# A nanobody against a Clostridiaceae DUF3343 protein

The target is a DUF3343 domain-containing protein from a Clostridiaceae bacterium: MKTYLITFSQTSQAIRGEGLLLDRGLSVKVIPLPSQIGAGCGICFRIQASELEEAGHCLREAGIEDIGIYEKTPKGYKEIER

The starting nanobody: QVQLVESGGGLVQTGDSLRLSCAASGRTDGILLMGWFRQAPGKERELVAAIEWDDGSTYYADFAKGRFTISRDNAKNMLYLRMSSLKPEDTAVYYCAAIVYYVDSSGEESETYWGQGTQVTVSS

The two are predicted to dock like this:
């Protein structure tokens, strides 16, 4: 099963983003930002592949566009174009 | 699990200061972030301030900037909110919240815990 991380440049964006996604009924888990990802605030979201498109759309609609999206791979993390 | 107990609320006058405290107990070693939220009657609960537990990075809602200060004491598992220049619109129940990260047999998980709230009433 593929999982993704959504990363934020600032903690305020992550907090606002979590509220927006939960209001939409999306299942996100807040986790520490993995050390392999060198940019962003110290927390990020883990989300399942089936919800990623809706989550990204929700954040963009709310003006939260400075985000990173990463796919977990056997060797670490791979940044994905949004 | 994690228990959060707020204290320090009360009735104060416009312009006064007040310090809220939140004691965290139980399984606290996975705390990622703690924060203060508030809810006035008939309104949605809104973020006031948050602090990343390890490095102390802070975030404030716009209405709180310049008036409120969030801080923590990791050794005592205490979260604080110093509120100054209080206004009647700050009247609300103030809640402490914590996001706790852990790993179990189903993988990496997180959970948000809430206190019972402490009432702050600011009279004109």
């Amino acid at each position: 099963m593929k999982t993704y991380l959504i990363t934020f440049s600032q903690t305020s964006q992550a907090i606002r983003g979590e509220g927006l996604l939960l209001d939409r009924g999306l299942s996100v888990k807040v986790i520490p930002l993995p050390s392999q990802i060198g940019a962003g605030c110290g927390i990020c979201f883990r989300i399942q592949a089936s919800e990623l498109e809706e989550a990204g759309h929700c954040l963009r609609e709310a003006g939260i566009e400075d985000i990173g999206i990463y796919e977990k791979t056997p060797k670490g993390y791979k940044e994905i174009e949004r | 699990q994690v228990q959060l107990v707020e204290s320090g609320g009360g009735l104060v006058q416009t312009g006064d200061s007040l310090r809220l405290s939140c004691a965290a107990s139980g399984r606290t070693d996975g705390i990622l972030l703690m924060g203060w939220f508030r809810q006035a009657p008939g309104k949605e609960r809104e973020l006031v301030a948050a602090i990343e537990w390890d490095d102390g990075s802070t975030y404030y809602a716009d209405f709180a900037k310049g008036r409120f200060t969030i801080s923590r004491d990791n050794a005592k598992n205490m979260l604080y909110l110093r509120m100054s220049s209080l206004k009647p619109e700050d009247t609300a129940v103030y809640y402490c919240a914590a996001i706790v990260y852990y790993v179990d047999s189903s993988g990496e998980e997180s959970e948000t815990y809430w206190g019972q709230g402490t009432q702050v009433t600011v009279s004109s």

The target site comprises helical residues T11, S12, I15, R16 and E18, strand residues V28 to P32, I43 and R46, and loop residues C41 and G42. Numbering is sequential along each chain, not an antibody scheme.

All structures and binding effects here are predictions and may be mistaken. Each step makes substitutions in the binder and compares the result with the reference, the best design so far.

## The three CDR loops

The starting design has no reliable pose, so its contacts are unknown. Does L32Q+Y101F+S110N, in CDR1 and CDR3, leave binding unchanged? No, predicted binding goes down. The pose remains uncertain, so contacts offer no explanation.

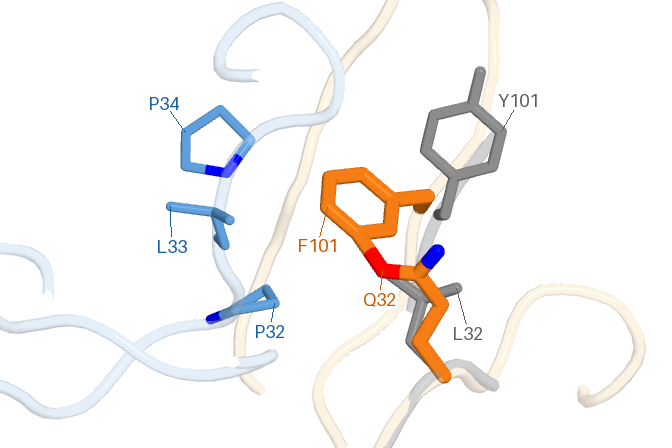
L32Q+Y101F near target P32, L33 and P34, with the old binder overlaid on the new pose, old side chains gray, new ones orange and target residues blue. These views use one predicted model apiece and draw its polar contacts as dashes; the text goes by what most predictions agree on, which may be fewer bonds.

Does Y101W+E108D, enlarging a CDR3 ring and shortening an acid, weaken or strengthen binding? It is predicted to weaken it, again without a pose firm enough to interpret.

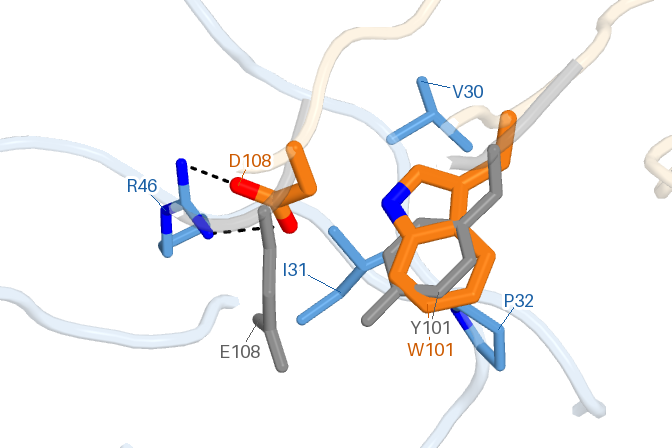
Y101W+E108D near target V30, I31, P32 and R46.

Is it correct to say that L33W+Y59W, placing tryptophans in CDR1 and CDR2, outperforms the reference? Incorrect; it is predicted to underperform. The extra aromatic bulk yields no settled pose.

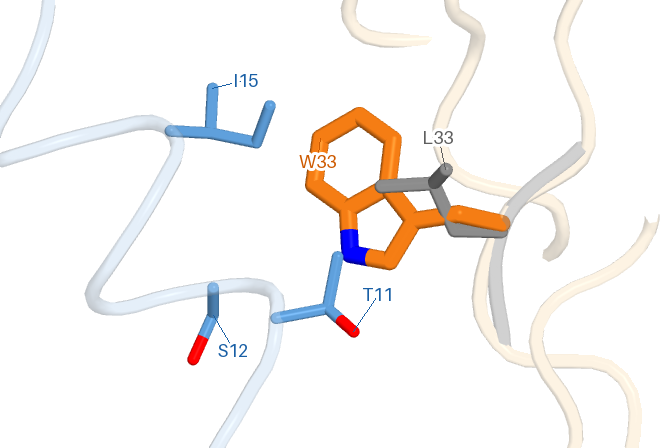
L33W near target T11, S12 and I15, with the old binder overlaid.

Does E52I+D55I+Y101W, which replaces two CDR2 acids and enlarges the CDR3 ring, disrupt association? No, predicted association is greatly promoted, and this becomes the reference. In the pose that emerges, binder I52 rests against target T11, C41 and I43, binder I55 against target C41, and binder W101 against target I31 and P32. These largely nonpolar surfaces probably suit isoleucines better than acids, which are costly to bury. Y101W did not suffice alongside E108D, but no substitution is isolated here.

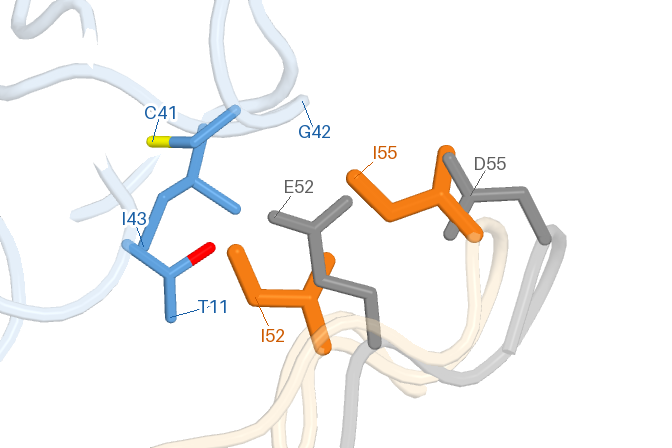
E52I+D55I near target T11, C41, G42 and I43.

## Around target I15 and the V30–P32 strand

Binder L33 touches target I15, while binder W101 covers target I31 and P32. Does L33Y+W101E leave binding unchanged? No, predicted binding drops steeply. The pose becomes unreliable. Tyrosine may crowd the helix, and glutamate offers a charge where a broad ring met hydrocarbon.

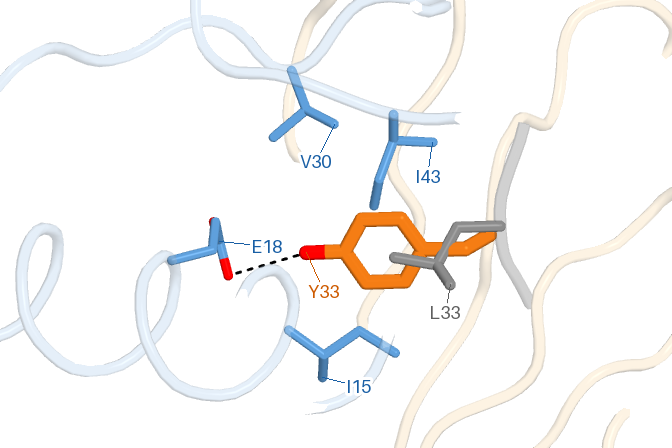
L33Y near target I15, E18, V30 and I43.

Beside L33's contact with target I15, CDR2's S57 hydrogen-bonds to target T11, which binder T58 grazes. Does L33M+S57T+T58R weaken or strengthen binding? It weakens it greatly in the prediction. Binder M33 still meets target I15, but T57 only brushes target T11, R58 finds no lasting partner, and I52 loses target C41. The missing hydrogen bond and a shifted CDR2 may explain the decline.

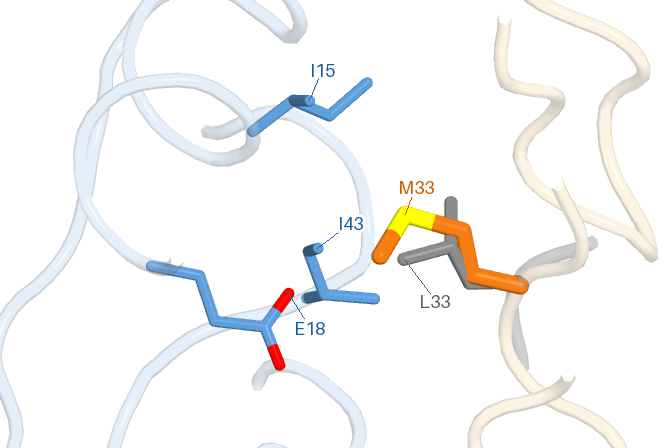
L33M near target I15, E18 and I43.

CDR1's L32 lies against target V30, I31 and P32, and binder T58 skims target T11. Is it correct to say that L32W+T58R outperforms the reference? Incorrect; it is predicted to underperform badly. No dependable pose remains. Tryptophan may be too large here, though T58R, shared with the previous step, could also be responsible.

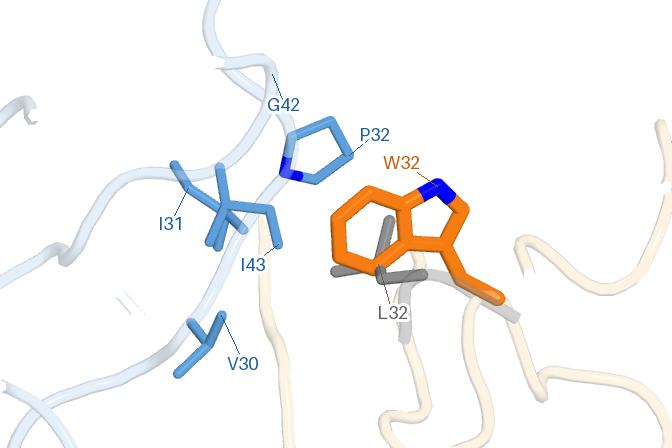
L32W near target V30, I31, P32, G42 and I43.

Binder I55 contacts target C41, and CDR3's I99 contacts target V30. Does I55V+I99G disrupt association? Yes, predicted association is severely disrupted, leaving the pose uncertain. Both substitutions remove nonpolar surface, and glycine may also loosen the loop.

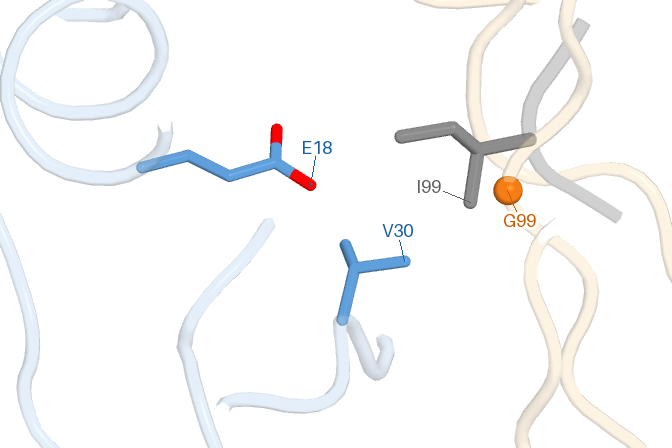
I99G near target E18 and V30.

Binder L32 spans target V30 to P32, while CDR2's D54 has no stable contact. Does L32I+D54S leave binding unchanged? No, predicted binding goes up, and both substitutions enter the reference. Binder I32 keeps the same partners, and S54 lightly touches target G42. Different branching may fit the strand better, or removing another CDR2 acid may help; the contacts cannot separate these possibilities.

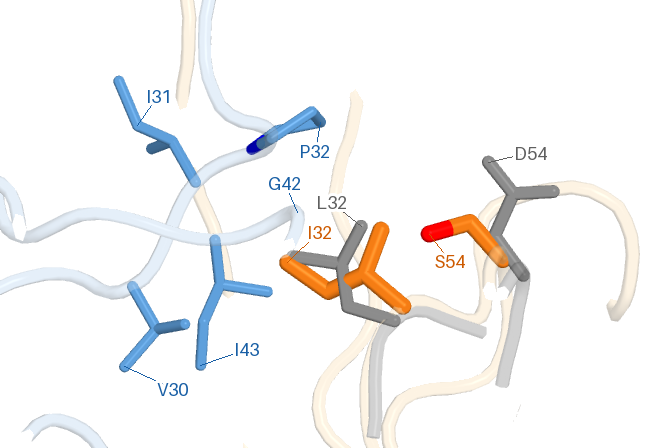
L32I+D54S near target V30, I31, P32, G42 and I43.

Binder L33 and I99 rest on target I15 and V30, respectively. Does L33P+I99A weaken or strengthen binding? It is expected to weaken it greatly. The model no longer settles on a pose. Alanine probably falls short of the valine, while proline restricts the backbone and removes a hydrogen-bond donor.

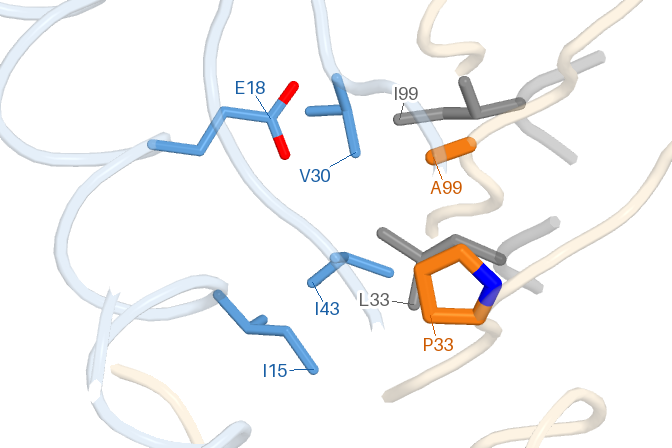
L33P+I99A near target I15, E18, V30 and I43.

Binder I32 and I99 both touch target V30, with I32 also reaching target I31 and P32. Is it correct to say that I32E+I99L outperforms the reference? Incorrect; its predicted binding is far poorer, with no trustworthy pose. Charge against this nonpolar stretch seems a likelier cause than exchanging isoleucine for its isomer.

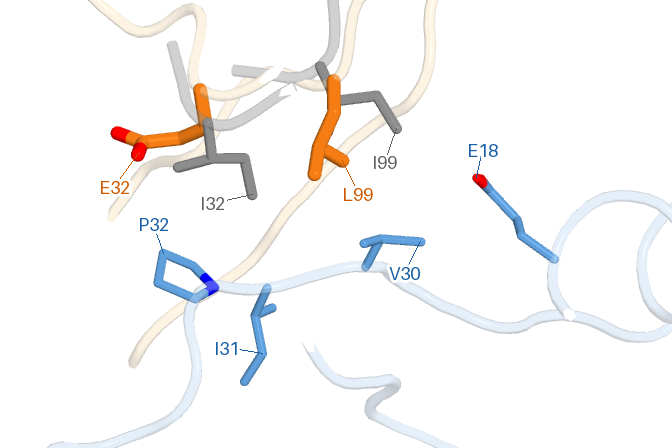
I32E+I99L near target E18, V30, I31 and P32.

Binder L33 meets target I15, binder I52 meets target T11, C41 and I43, and binder S57 touches and hydrogen-bonds to target T11. Does L33V+I52A+S57D disrupt association? Yes, the predicted disruption is large, and the pose is unresolved. Two smaller side chains could leave gaps, while aspartate cannot donate a hydrogen bond as serine's hydroxyl does.

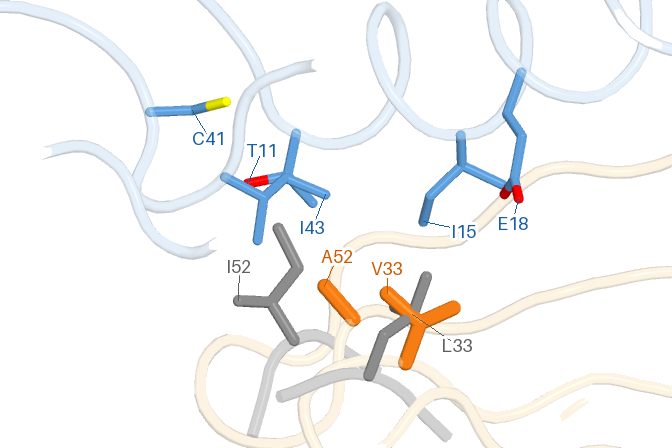
L33V+I52A near target T11, I15, E18, C41 and I43.

## CDR2 and CDR3 at the polar edges

Binder Y59 lies along target S12, I15 and R16. In CDR3, E108 makes a backbone hydrogen bond with target R46, and S110 bonds to the backbone of target V30. Does Y59F+E108D+S110D leave binding unchanged? No, predicted binding falls sharply, and the pose is in doubt. Losing tyrosine's hydroxyl may matter, or D110 may lack the donor that the target backbone needs.

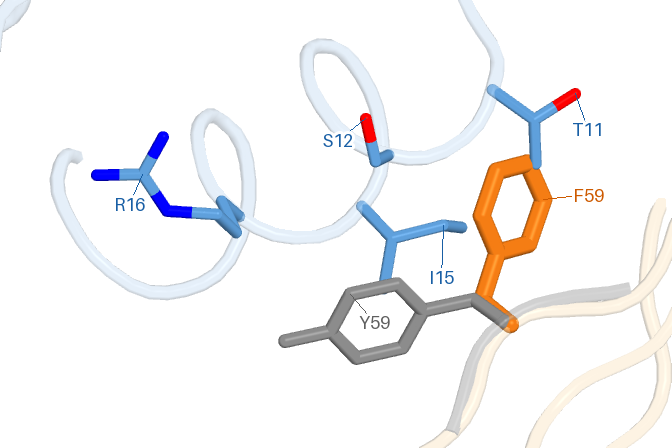
Y59F near target T11, S12, I15 and R16, overlaid on the earlier pose.

Binder I55 sits against target C41, and binder S110 bonds to target V30's backbone. Does I55Y+S110D weaken or strengthen binding? It weakens it greatly in the model, which gives no firm pose. The recurrence of S110D casts suspicion on that charge, although tyrosine could also crowd the target loop.

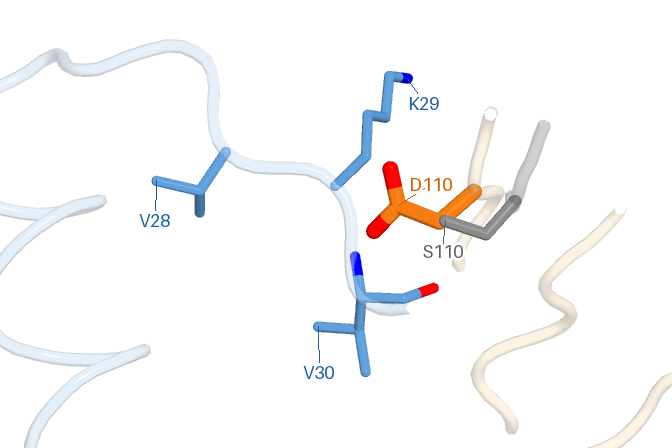
S110D near target V28, K29 and V30, overlaid on the earlier pose.

Binder Y59 covers target S12, I15 and R16, binder W101 covers target I31 and P32, and binder E108 has its backbone bond with target R46. Is it correct to say that Y59F+W101M+E108Q outperforms the reference? Incorrect; it is predicted to fall far behind, without a reliable pose. A hydroxyl, a broad ring and a charge disappear together, and any could matter.

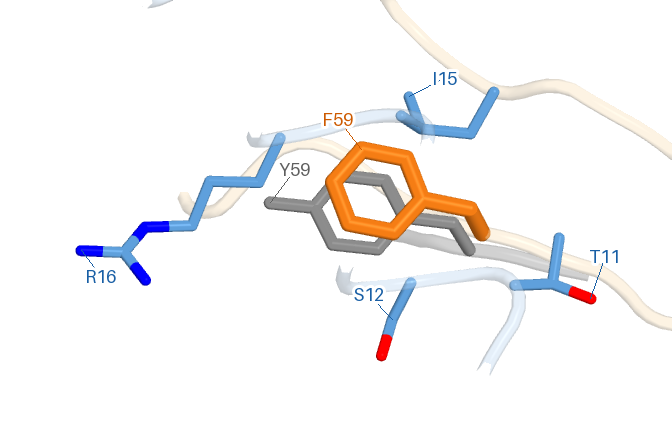
Y59F near target T11, S12, I15 and R16.

Binder I32 contacts target V30 to P32, S54 grazes target G42, and S110 bonds to target V30's backbone. Does I32L+S54H+S110A disrupt association? Yes, predicted association suffers heavily, and no clear pose emerges. Leucine at 32 supported a pose earlier, so histidine's bulk or alanine's inability to form a side-chain hydrogen bond seems more suspect.

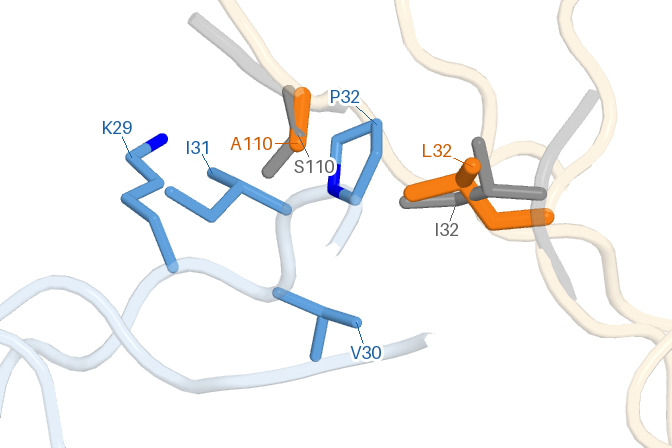
I32L+S110A near target K29, V30, I31 and P32.

Binder Y59 rests on target S12, I15 and R16, and binder E108 keeps its backbone bond with target R46. Does Y59R+E108G leave binding unchanged? No, predicted binding plunges, and the pose is uncertain. Arginine may be repelled by target R16, while glycine removes an acid near target R46 and adds flexibility.

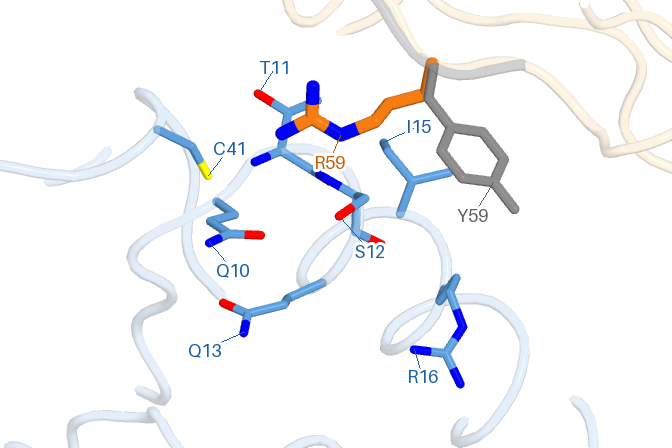
Y59R near target S12, I15 and R16, overlaid on the earlier pose.

Binder I99 touches target V30, while E108 and S110 make their hydrogen bonds with target R46 and V30. Does I99L+E108D+S110N weaken or strengthen binding? It is predicted to strengthen it, and this becomes the reference. Binder L99 retains target V30. Binder D108 keeps the backbone bond, gains a salt bridge with target R46, and packs against target I31 and R46. Binder N110 keeps its hydrogen bond and adds packing with target K29 and V30. The shorter acid and neutral amide plausibly fit this edge better. All three substitutions appeared earlier in poorer combinations, so context seems to matter, and none earns sole credit.

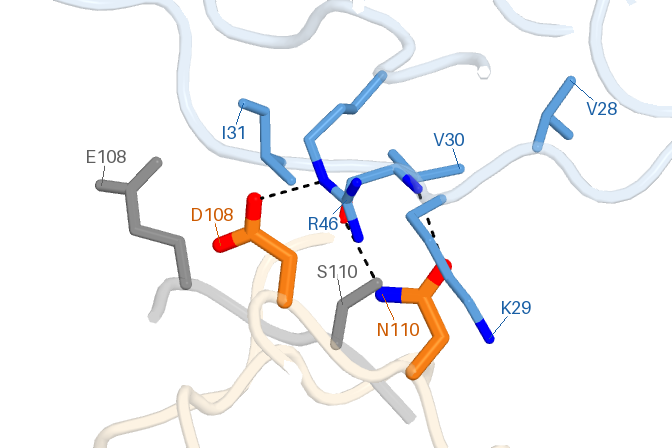
E108D+S110N near target V28, K29, V30, I31 and R46.

## The whole interface

The best design carries L32I+E52I+D54S+D55I+I99L+Y101W+E108D+S110N. It has a confidently modelled interface and far better predicted binding than the start.

Its sequence: QVQLVESGGGLVQTGDSLRLSCAASGRTDGIILMGWFRQAPGKERELVAAIIWSIGSTYYADFAKGRFTISRDNAKNMLYLRMSSLKPEDTAVYYCAALVWYVDSSGDENETYWGQGTQVTVSS

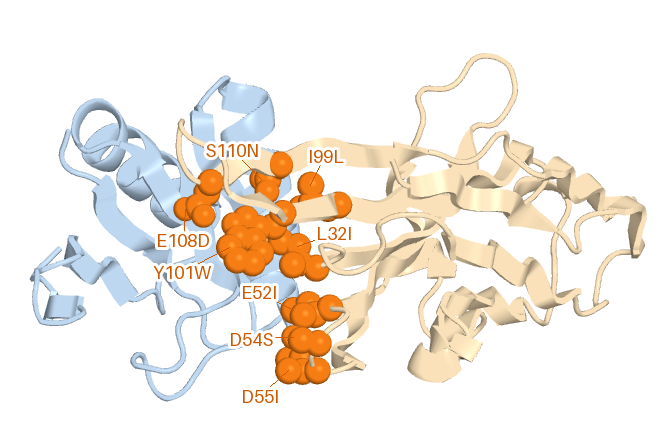
The final complex, with the target pale blue, the binder pale orange and side chains that differ from the start as orange spheres.

The predictions favor a nonpolar core. On the binder, that means isoleucine at 32, leucine or isoleucine at 99 and tryptophan at 101 against target V30 to P32. It also means leucine at 33 against target I15, and isoleucines at 52 and 55 around target C41.

At the edges, they favor binder S57 hydrogen-bonding to target T11, binder Y59 along the target helix, and a small neutral residue at 54. In CDR3, they favor asparagine or serine at 110 for target V30's backbone, and acids facing the target's positive charges: binder D108 with target R46, and the never-varied binder E109 with target K29.

They disfavor charge in the core, markedly smaller or bulkier aliphatic replacements or rings in place of its leucines and isoleucines, arginine at binder 58 or 59, and aspartate at 57 or 110. Because every step combines substitutions, these preferences remain inferences.